# Mutating a nanobody against a TlpA family disulfide reductase

The surface covered by this nanobody centred on an exposed tyrosine beside the target's Cys-Val-Pro-Cys motif, flanked by loops bearing both hydrophobic and polar side chains. The target was a TlpA family protein disulfide reductase from *Mucilaginibacter segetis*.

Target sequence: MLKGRNIKTDYSKNQYTLINFWASYCVPCRQENADLRQLYDKYKNKGFNIVSISIDENKDYWRQASRQDSIPWLNIAELTEQQGSKNIKNFAVKIIPSNYLIDSKGRIIAKDVSFTDLKKQVSENIE

Starting nanobody: QVQLQESGGGLVQPGGSLRLSCAASGTTRRIYGMGWYRQAPGKERELVASILSGYPPEYAESVEGRFTISRDNVKNTLYLQMNSLKPEDTAMYYCRDPLRLSWGQGTQVTVSS

Co-folded model of the target and the binder:
Amino acid sequence: MLKGRNIKTDYSKNQYTLINFWASYCVPCRQENADLRQLYDKYKNKGFNIVSISIDENKDYWRQASRQDSIPWLNIAELTEQQGSKNIKNFAVKIIPSNYLIDSKGRIIAKDVSFTDLKKQVSENIE
Amino acid sequence: QVQLQESGGGLVQPGGSLRLSCAASGTTRRIYGMGWYRQAPGKERELVASILSGYPPEYAESVEGRFTISRDNVKNTLYLQMNSLKPEDTAMYYCRDPLRLSWGQGTQVTVSS
Repeated sequence: MLKGRNIKTDYSKNQYTLINFWASYCVPCRQENADLRQLYDKYKNKGFNIVSISIDENKDYWRQASRQDSIPWLNIAELTEQQGSKNIKNFAVKIIPSNYLIDSKGRIIAKDVSFTDLKKQVSENIE
Repeated sequence: QVQLQESGGGLVQPGGSLRLSCAASGTTRRIYGMGWYRQAPGKERELVASILSGYPPEYAESVEGRFTISRDNVKNTLYLQMNSLKPEDTAMYYCRDPLRLSWGQGTQVTVSS
């Protein structure tokens, strides 16, 4: 339960962490989840991590979409009105889908990276 | 950045009708989740109706059967058809997308005999 705080994750445990903003009603987000799952399954123990943050306000819609998309990584929702979301404010999220690619030192190294570029970055630079 | 403009409010007698519009401009992704809210003087804002992609429209109990939310994806416009208006529907009405962190000026609806 991360209400009222930023996501606590240890970026130093992974070479890359993708912070992914989505919602159950966001059609392109739903399509992207399948691509991310295949990449995550291949690299999850090799230095690549994903954290998804849902902007849903309806818990059932978020849970059902999460199950339908078979999301295996940390997937959280604040379940508050958008104006009360700390993560939307802290990451300056203006539209979804959106993402941030973060290195092991917690530095943002890319914003709104395409799946193609993400896959290339991960596959070419994780040893 | 999405810009939202509410319009269509006014003064109407009980039993009357109004149609509110919310025109969205800027980037296009905001259509996936939109809603109408209202705030009467001295009251907290409340959700009136919402329309989310992949889900049926939802309504507050107090307006169900009288109000209809709809959208025109070509014009990128959200509507609220309000029928059988009552004095308790008097409020400032706002539309909202998921990423709007502040409230605009809204459009005033006043139901008075």

Numbering runs sequentially along each chain rather than following an antibody scheme. All structures and binding effects were computed and would need to be confirmed by experiment.

In the starting model, target Tyr25 was surrounded by Tyr32 of CDR1, Leu52, Ser53 and Tyr55 of CDR2, and Pro98 of CDR3. Each variant was made from, and compared with, the best design so far.

## Ser53Ala and Arg96Ala

The variant combining Ser53Ala in CDR2 and Arg96Ala in CDR3 was predicted to bind worse. Ser53 had rested against target Tyr25, and Arg96 against target Gln82. Shortening them may have removed useful contact, but the variant could not be placed reliably on the target.

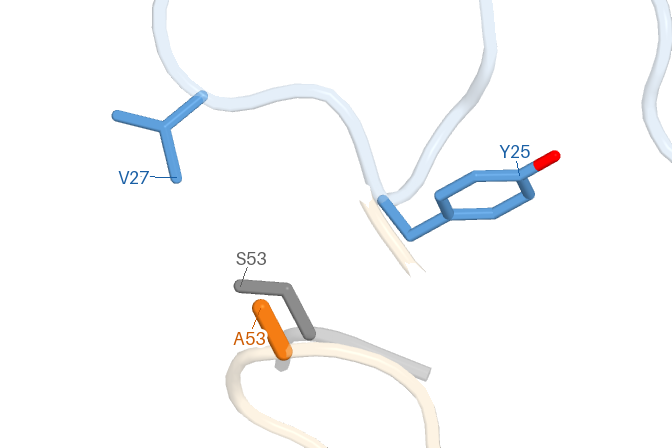
Ser53Ala, overlaid on the earlier pose near target Tyr25 and Val27, with the old side chain gray, the new one orange and target residues blue. Each close-up shows one of several predicted models, with close polar atoms joined by dashes; some don't hold up in repeat predictions, and the text doesn't count them.

## Leu52Phe

Leu52Phe in CDR2 was predicted to be deleterious. The leucine had fitted against target Tyr25 and Tyr61, where a larger, rigid ring may not have had room. No dependable model of the new complex emerged.

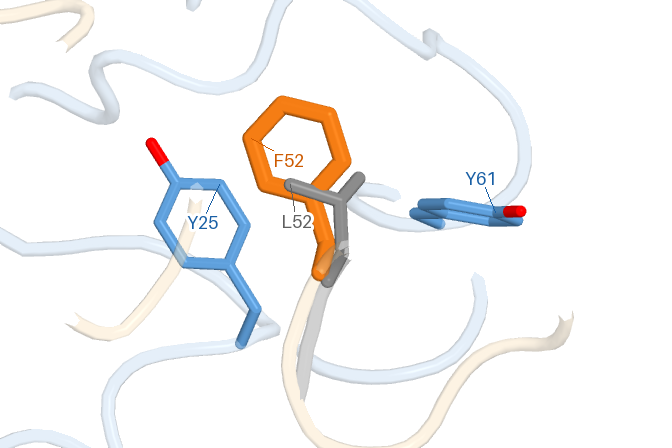
Leu52Phe beside target Tyr25 and Tyr61.

## Gly33Leu

With Gly33Leu in CDR1, predicted binding worsened. Gly33 had only grazed target Tyr25. The variant's binding mode was uncertain, but an added side chain could have crowded the tyrosine or strained the loop.

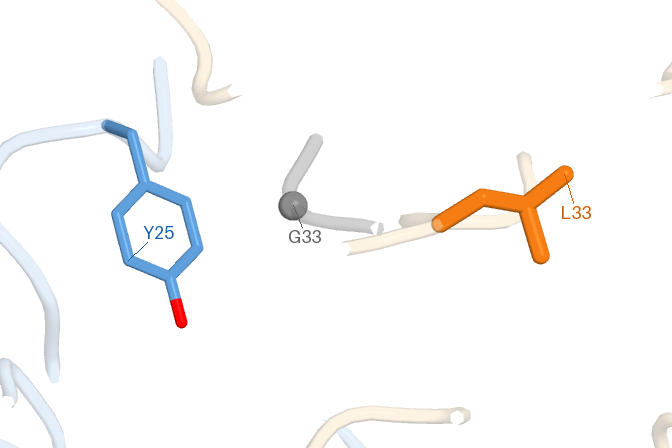
Gly33Leu, overlaid on the earlier pose beside target Tyr25.

## Tyr32Leu

The CDR1 mutation Tyr32Leu was predicted to be deleterious. The ring had spanned target Tyr25, Cys26, Val27 and Pro28. Leucine probably offered this stretch too little flat surface, although its own contacts could not be established.

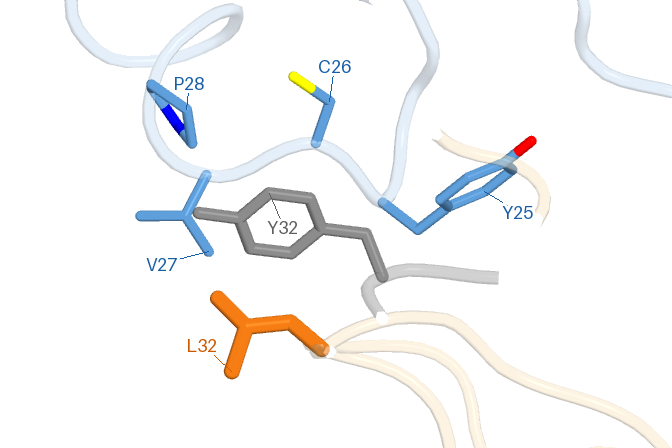
Tyr32Leu with target Tyr25, Cys26, Val27 and Pro28.

## Ser53Gly and Tyr55Gly

A variant carrying Ser53Gly and Tyr55Gly was predicted to bind worse. Tyr55 had hydrogen-bonded to target Ser24 and lain against target Tyr25 and Tyr61. The glycines removed both side chains and may have loosened CDR2; no clear binding orientation resulted.

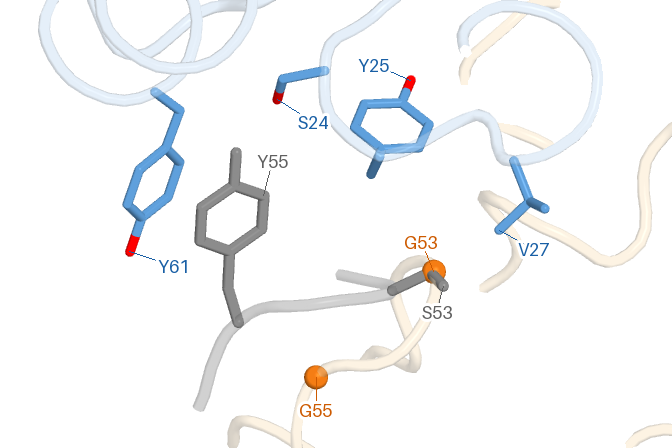
Ser53Gly and Tyr55Gly near target Ser24, Tyr25 and Tyr61.

## Gly33Arg and Tyr55His

Together, Gly33Arg and Tyr55His were predicted to be deleterious. One introduced bulk and charge near target Tyr25, while the other shrank the ring that had reached target Ser24. Either could have been responsible, and the model was too uncertain to tell.

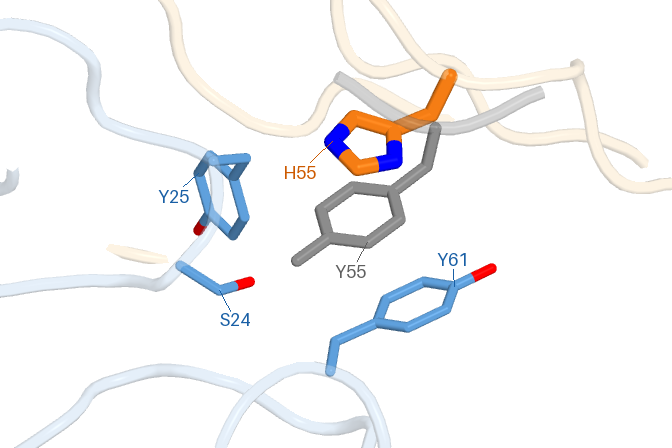
Tyr55His, overlaid on the earlier pose near target Ser24, Tyr25 and Tyr61.

## Tyr32Phe and Gly33Leu

Pairing Tyr32Phe with Gly33Leu gave worse predicted binding. Phenylalanine retained the ring that had covered the target's cysteine motif, but the complex was poorly defined. Since Gly33Leu had been unfavorable alone, this revealed little about the missing hydroxyl.

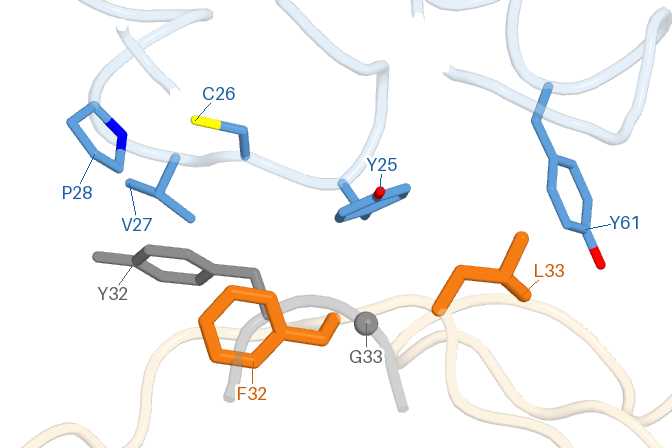
Tyr32Phe and Gly33Leu near target Tyr25, Cys26, Val27 and Pro28.

## Gly33Ile

The Gly33Ile variant was predicted to bind worse, leaving the starting nanobody as the best design so far. Its position on the target was unresolved. Every variant replacing Gly33 had fared poorly, suggesting limited space beside target Tyr25 or a need for glycine's backbone freedom.

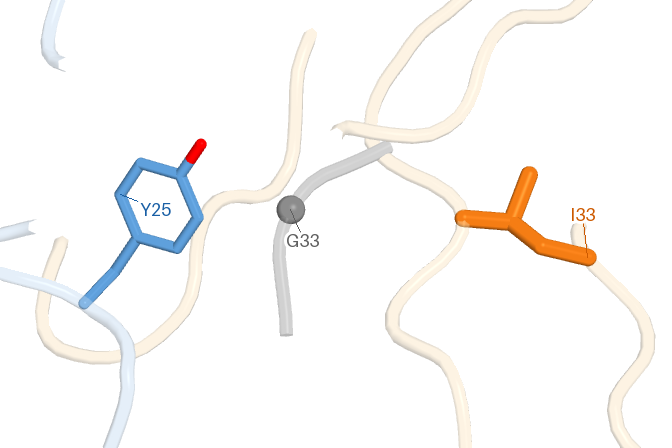
Gly33Ile, overlaid on the earlier pose beside target Tyr25.

## Pro98Met

With Pro98Met in CDR3, the nanobody was predicted to bind far better, and the mutation was carried forward. Proline had touched target Tyr25 and Gln82. Methionine stayed against Tyr25 and added a backbone hydrogen bond to it.

The nanobody also shifted. Its Leu99 gained contact with target Tyr25 and Cys26 and a backbone-to-backbone hydrogen bond with target Ile96, while its Tyr32 and Ser53 gave up some packing. Proline restricts the backbone and lacks an amide hydrogen, so its removal plausibly let CDR3 settle into these bonds.

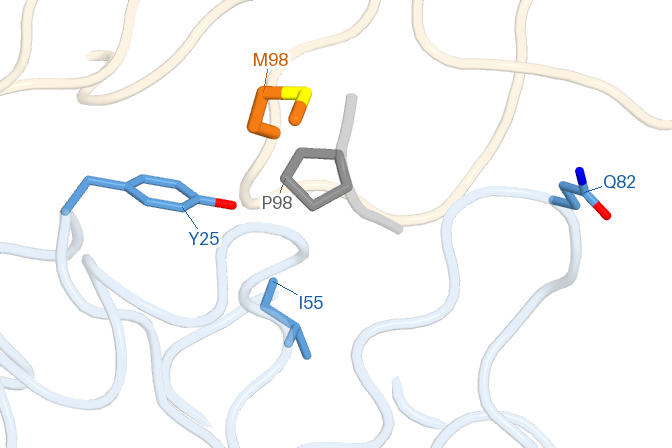
Pro98Met with target Tyr25, Ile55 and Gln82.

## Met98Lys and Leu99Thr

Met98Lys and Leu99Thr were jointly predicted to be beneficial, and both were kept. Lys98 preserved the interactions with target Tyr25 and added a salt bridge to target Glu57. Lysine can suit such a site because its hydrocarbon stem lies against a ring while its tip reaches an acid.

Thr99 retained the backbone bond with target Ile96 but no longer touched target Cys26. Hydrogen bonds from binder Glu58 to target Tyr61 and from binder Leu101 to target Lys94 also disappeared. The salt bridge may have outweighed these losses, though neither mutation was tested alone.

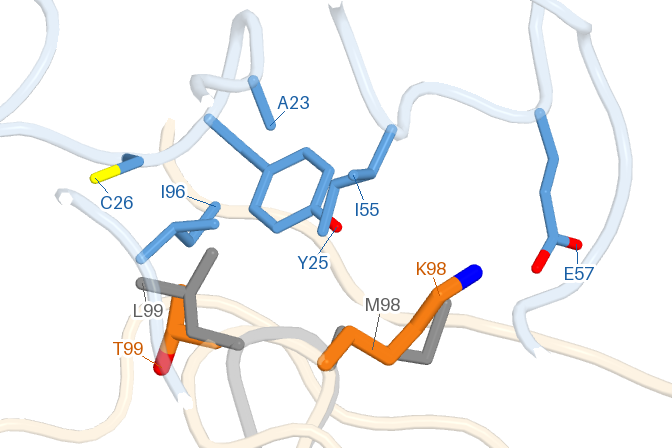
Met98Lys and Leu99Thr with target Tyr25, Cys26, Glu57 and Ile96.

## Tyr55Ile

The Tyr55Ile variant was predicted to bind far worse. Isoleucine still met target Tyr61 but lost the hydrogen bond to target Ser24 and the packing against Ser24 and Tyr25. Hydrophobicity alone apparently could not replace a long aromatic side chain with a polar tip.

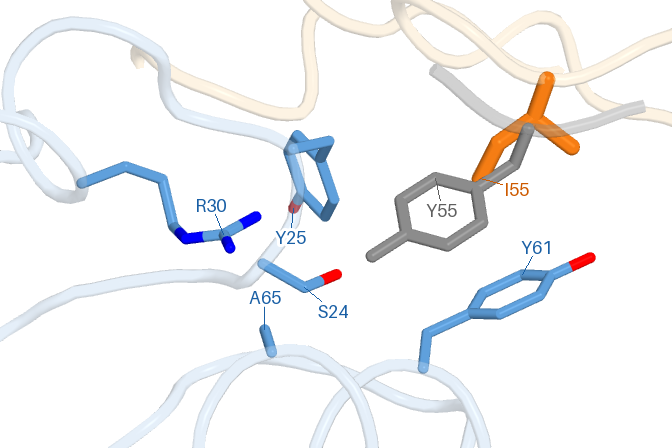
Tyr55Ile among target Ser24, Tyr25 and Tyr61.

## Arg30Gly and Tyr32Trp

Combining Arg30Gly and Tyr32Trp in CDR1 gave a variant predicted to bind better, which became the best design so far. Binder position 30 made no lasting target contact before or after. Tyr32 had by now regained its span from target Tyr25 to Pro28, whereas tryptophan covered Cys26, Val27 and Pro28.

Elsewhere, binder Lys98 gained packing and a backbone hydrogen bond with target Gln82, and binder Glu58 recovered its bond to target Tyr61, while binder Tyr37 lost one to target Glu57. The broad indole may have suited the nonpolar patch, but glycine could also have helped by relaxing the loop.

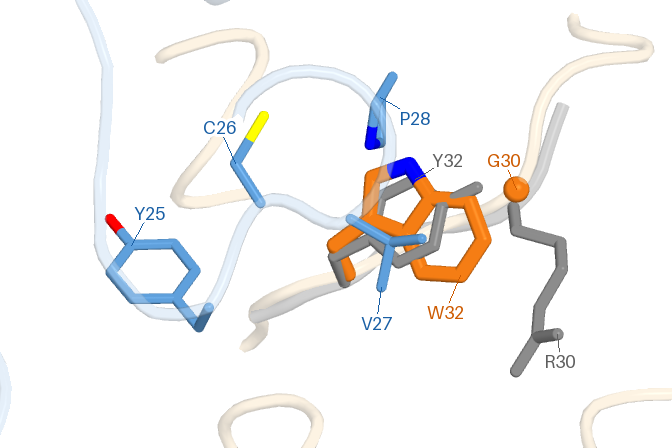
Arg30Gly and Tyr32Trp with target Tyr25, Cys26, Val27 and Pro28.

## Trp32Tyr and Ser53Thr

Trp32Tyr with Ser53Thr was predicted to be deleterious. The restored tyrosine touched target Tyr25 again, and threonine, like serine, only brushed target Tyr25 and Val27. However, binder Lys98 lost its backbone bond to target Gln82, and Thr99 moved off target Tyr25. This hinted, without isolating the cause, that tryptophan helped position CDR3.

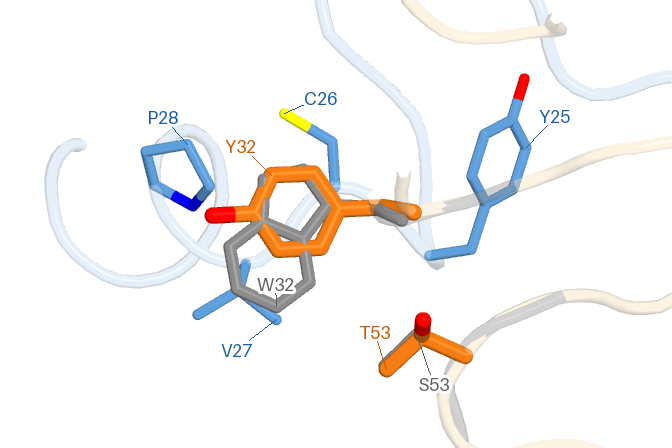
Trp32Tyr and Ser53Thr with target Tyr25, Cys26, Val27 and Pro28.

## Ser53Leu and Tyr55Phe

After Ser53Leu and Tyr55Phe, the nanobody was predicted to bind worse. Leucine added no firm contact. Phenylalanine kept the ring's packing but could not hydrogen-bond to target Ser24, and binder Thr99 lost contact with target Tyr25. The hydroxyl therefore seemed useful, although leucine may have contributed to the decline.

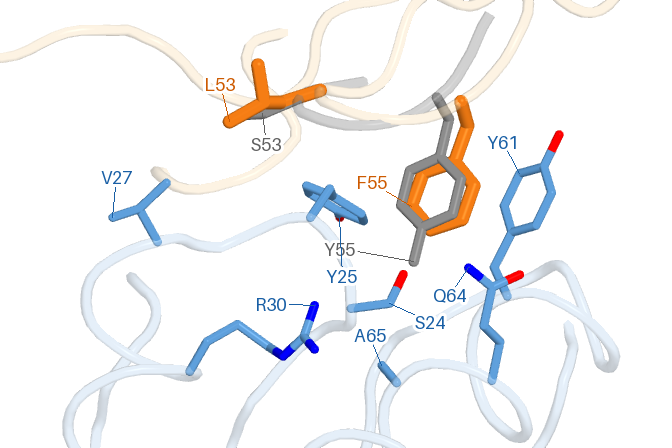
Ser53Leu and Tyr55Phe near target Ser24, Tyr25, Val27 and Tyr61.

## Ser53Tyr and Leu101Glu

Ser53Tyr in CDR2 plus Leu101Glu in CDR3 was predicted to be strongly deleterious. Leu101 had nestled against target Ile88, Val93 and Lys94, whereas glutamate only skimmed Lys94. Binder Tyr53 gained contact with target Val27, but Lys98 lost its hold on target Tyr25, and Arg96 traded a hydrogen bond to target Gln82 for a salt bridge with target Glu57. Placing a charge at a largely hydrophobic patch was a likely cost, though not one tested separately.

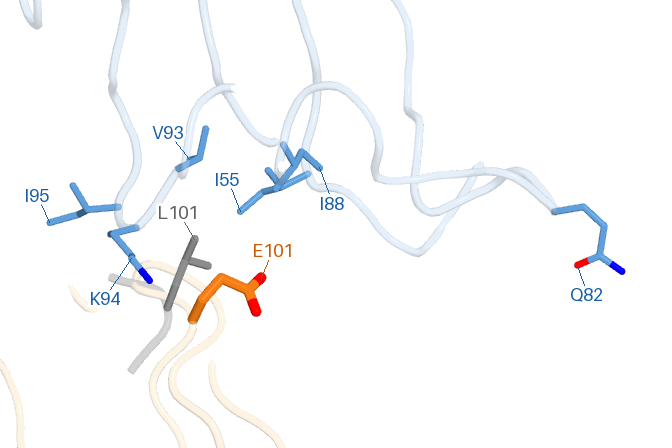
Leu101Glu near target Ile88, Val93 and Lys94.

## Ser53Arg and Tyr55Arg

The variant with Ser53Arg and Tyr55Arg was predicted to bind much worse. Arg53 reached target Val27, and Arg55 touched target Tyr61 and hydrogen-bonded to target Gln64. These contacts apparently did not compensate for position 55 leaving target Ser24 and Tyr25, or for binder Thr99 slipping off Tyr25.

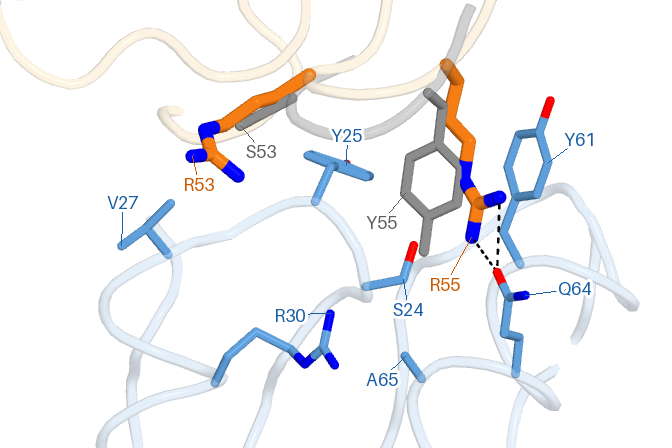
Ser53Arg and Tyr55Arg near target Ser24, Tyr25, Val27, Tyr61 and Gln64.

## The resulting design

The best design overall carried Arg30Gly, Tyr32Trp, Pro98Lys and Leu99Thr. It was predicted to bind far better than the starting nanobody, with a confidently modelled interface.

Final sequence: QVQLQESGGGLVQPGGSLRLSCAASGTTRGIWGMGWYRQAPGKERELVASILSGYPPEYAESVEGRFTISRDNVKNTLYLQMNSLKPEDTAMYYCRDKTRLSWGQGTQVTVSS

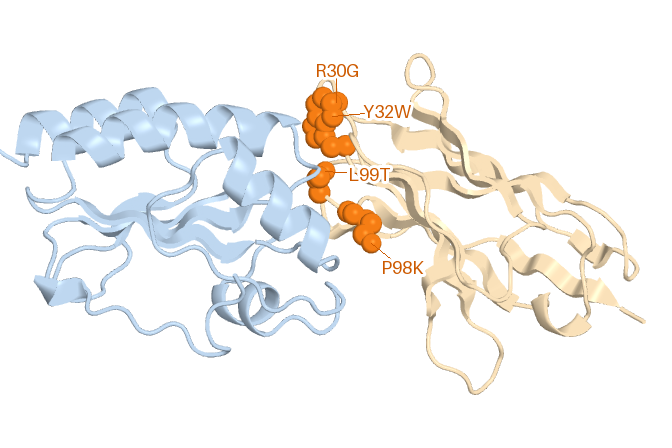
The final complex, with the target pale blue, the binder pale orange and side chains differing from the start as orange spheres.

## What the predictions favored

The predictions favored a binder that surrounded target Tyr25 and anchored CDR3 through backbone hydrogen bonds. That meant a flexible residue at binder position 98, with lysine also reaching target Glu57, followed by Thr99 paired with the backbone of target Ile96 and a hydrophobic Leu101 against target Ile88 and Val93.

In the other loops, they favored a large aromatic at position 32 over the target's cysteine motif, leucine at 52, and tyrosine at 55, whose ring and hydroxyl together engaged target Ser24, Tyr25 and Tyr61.

They argued against proline at 98, bulky residues at 33, phenylalanine at 52, leucine at 32, replacing Tyr55 and, less certainly, a negative charge at 101. No variant replacing Ser53 was predicted to help, but that position was never changed alone.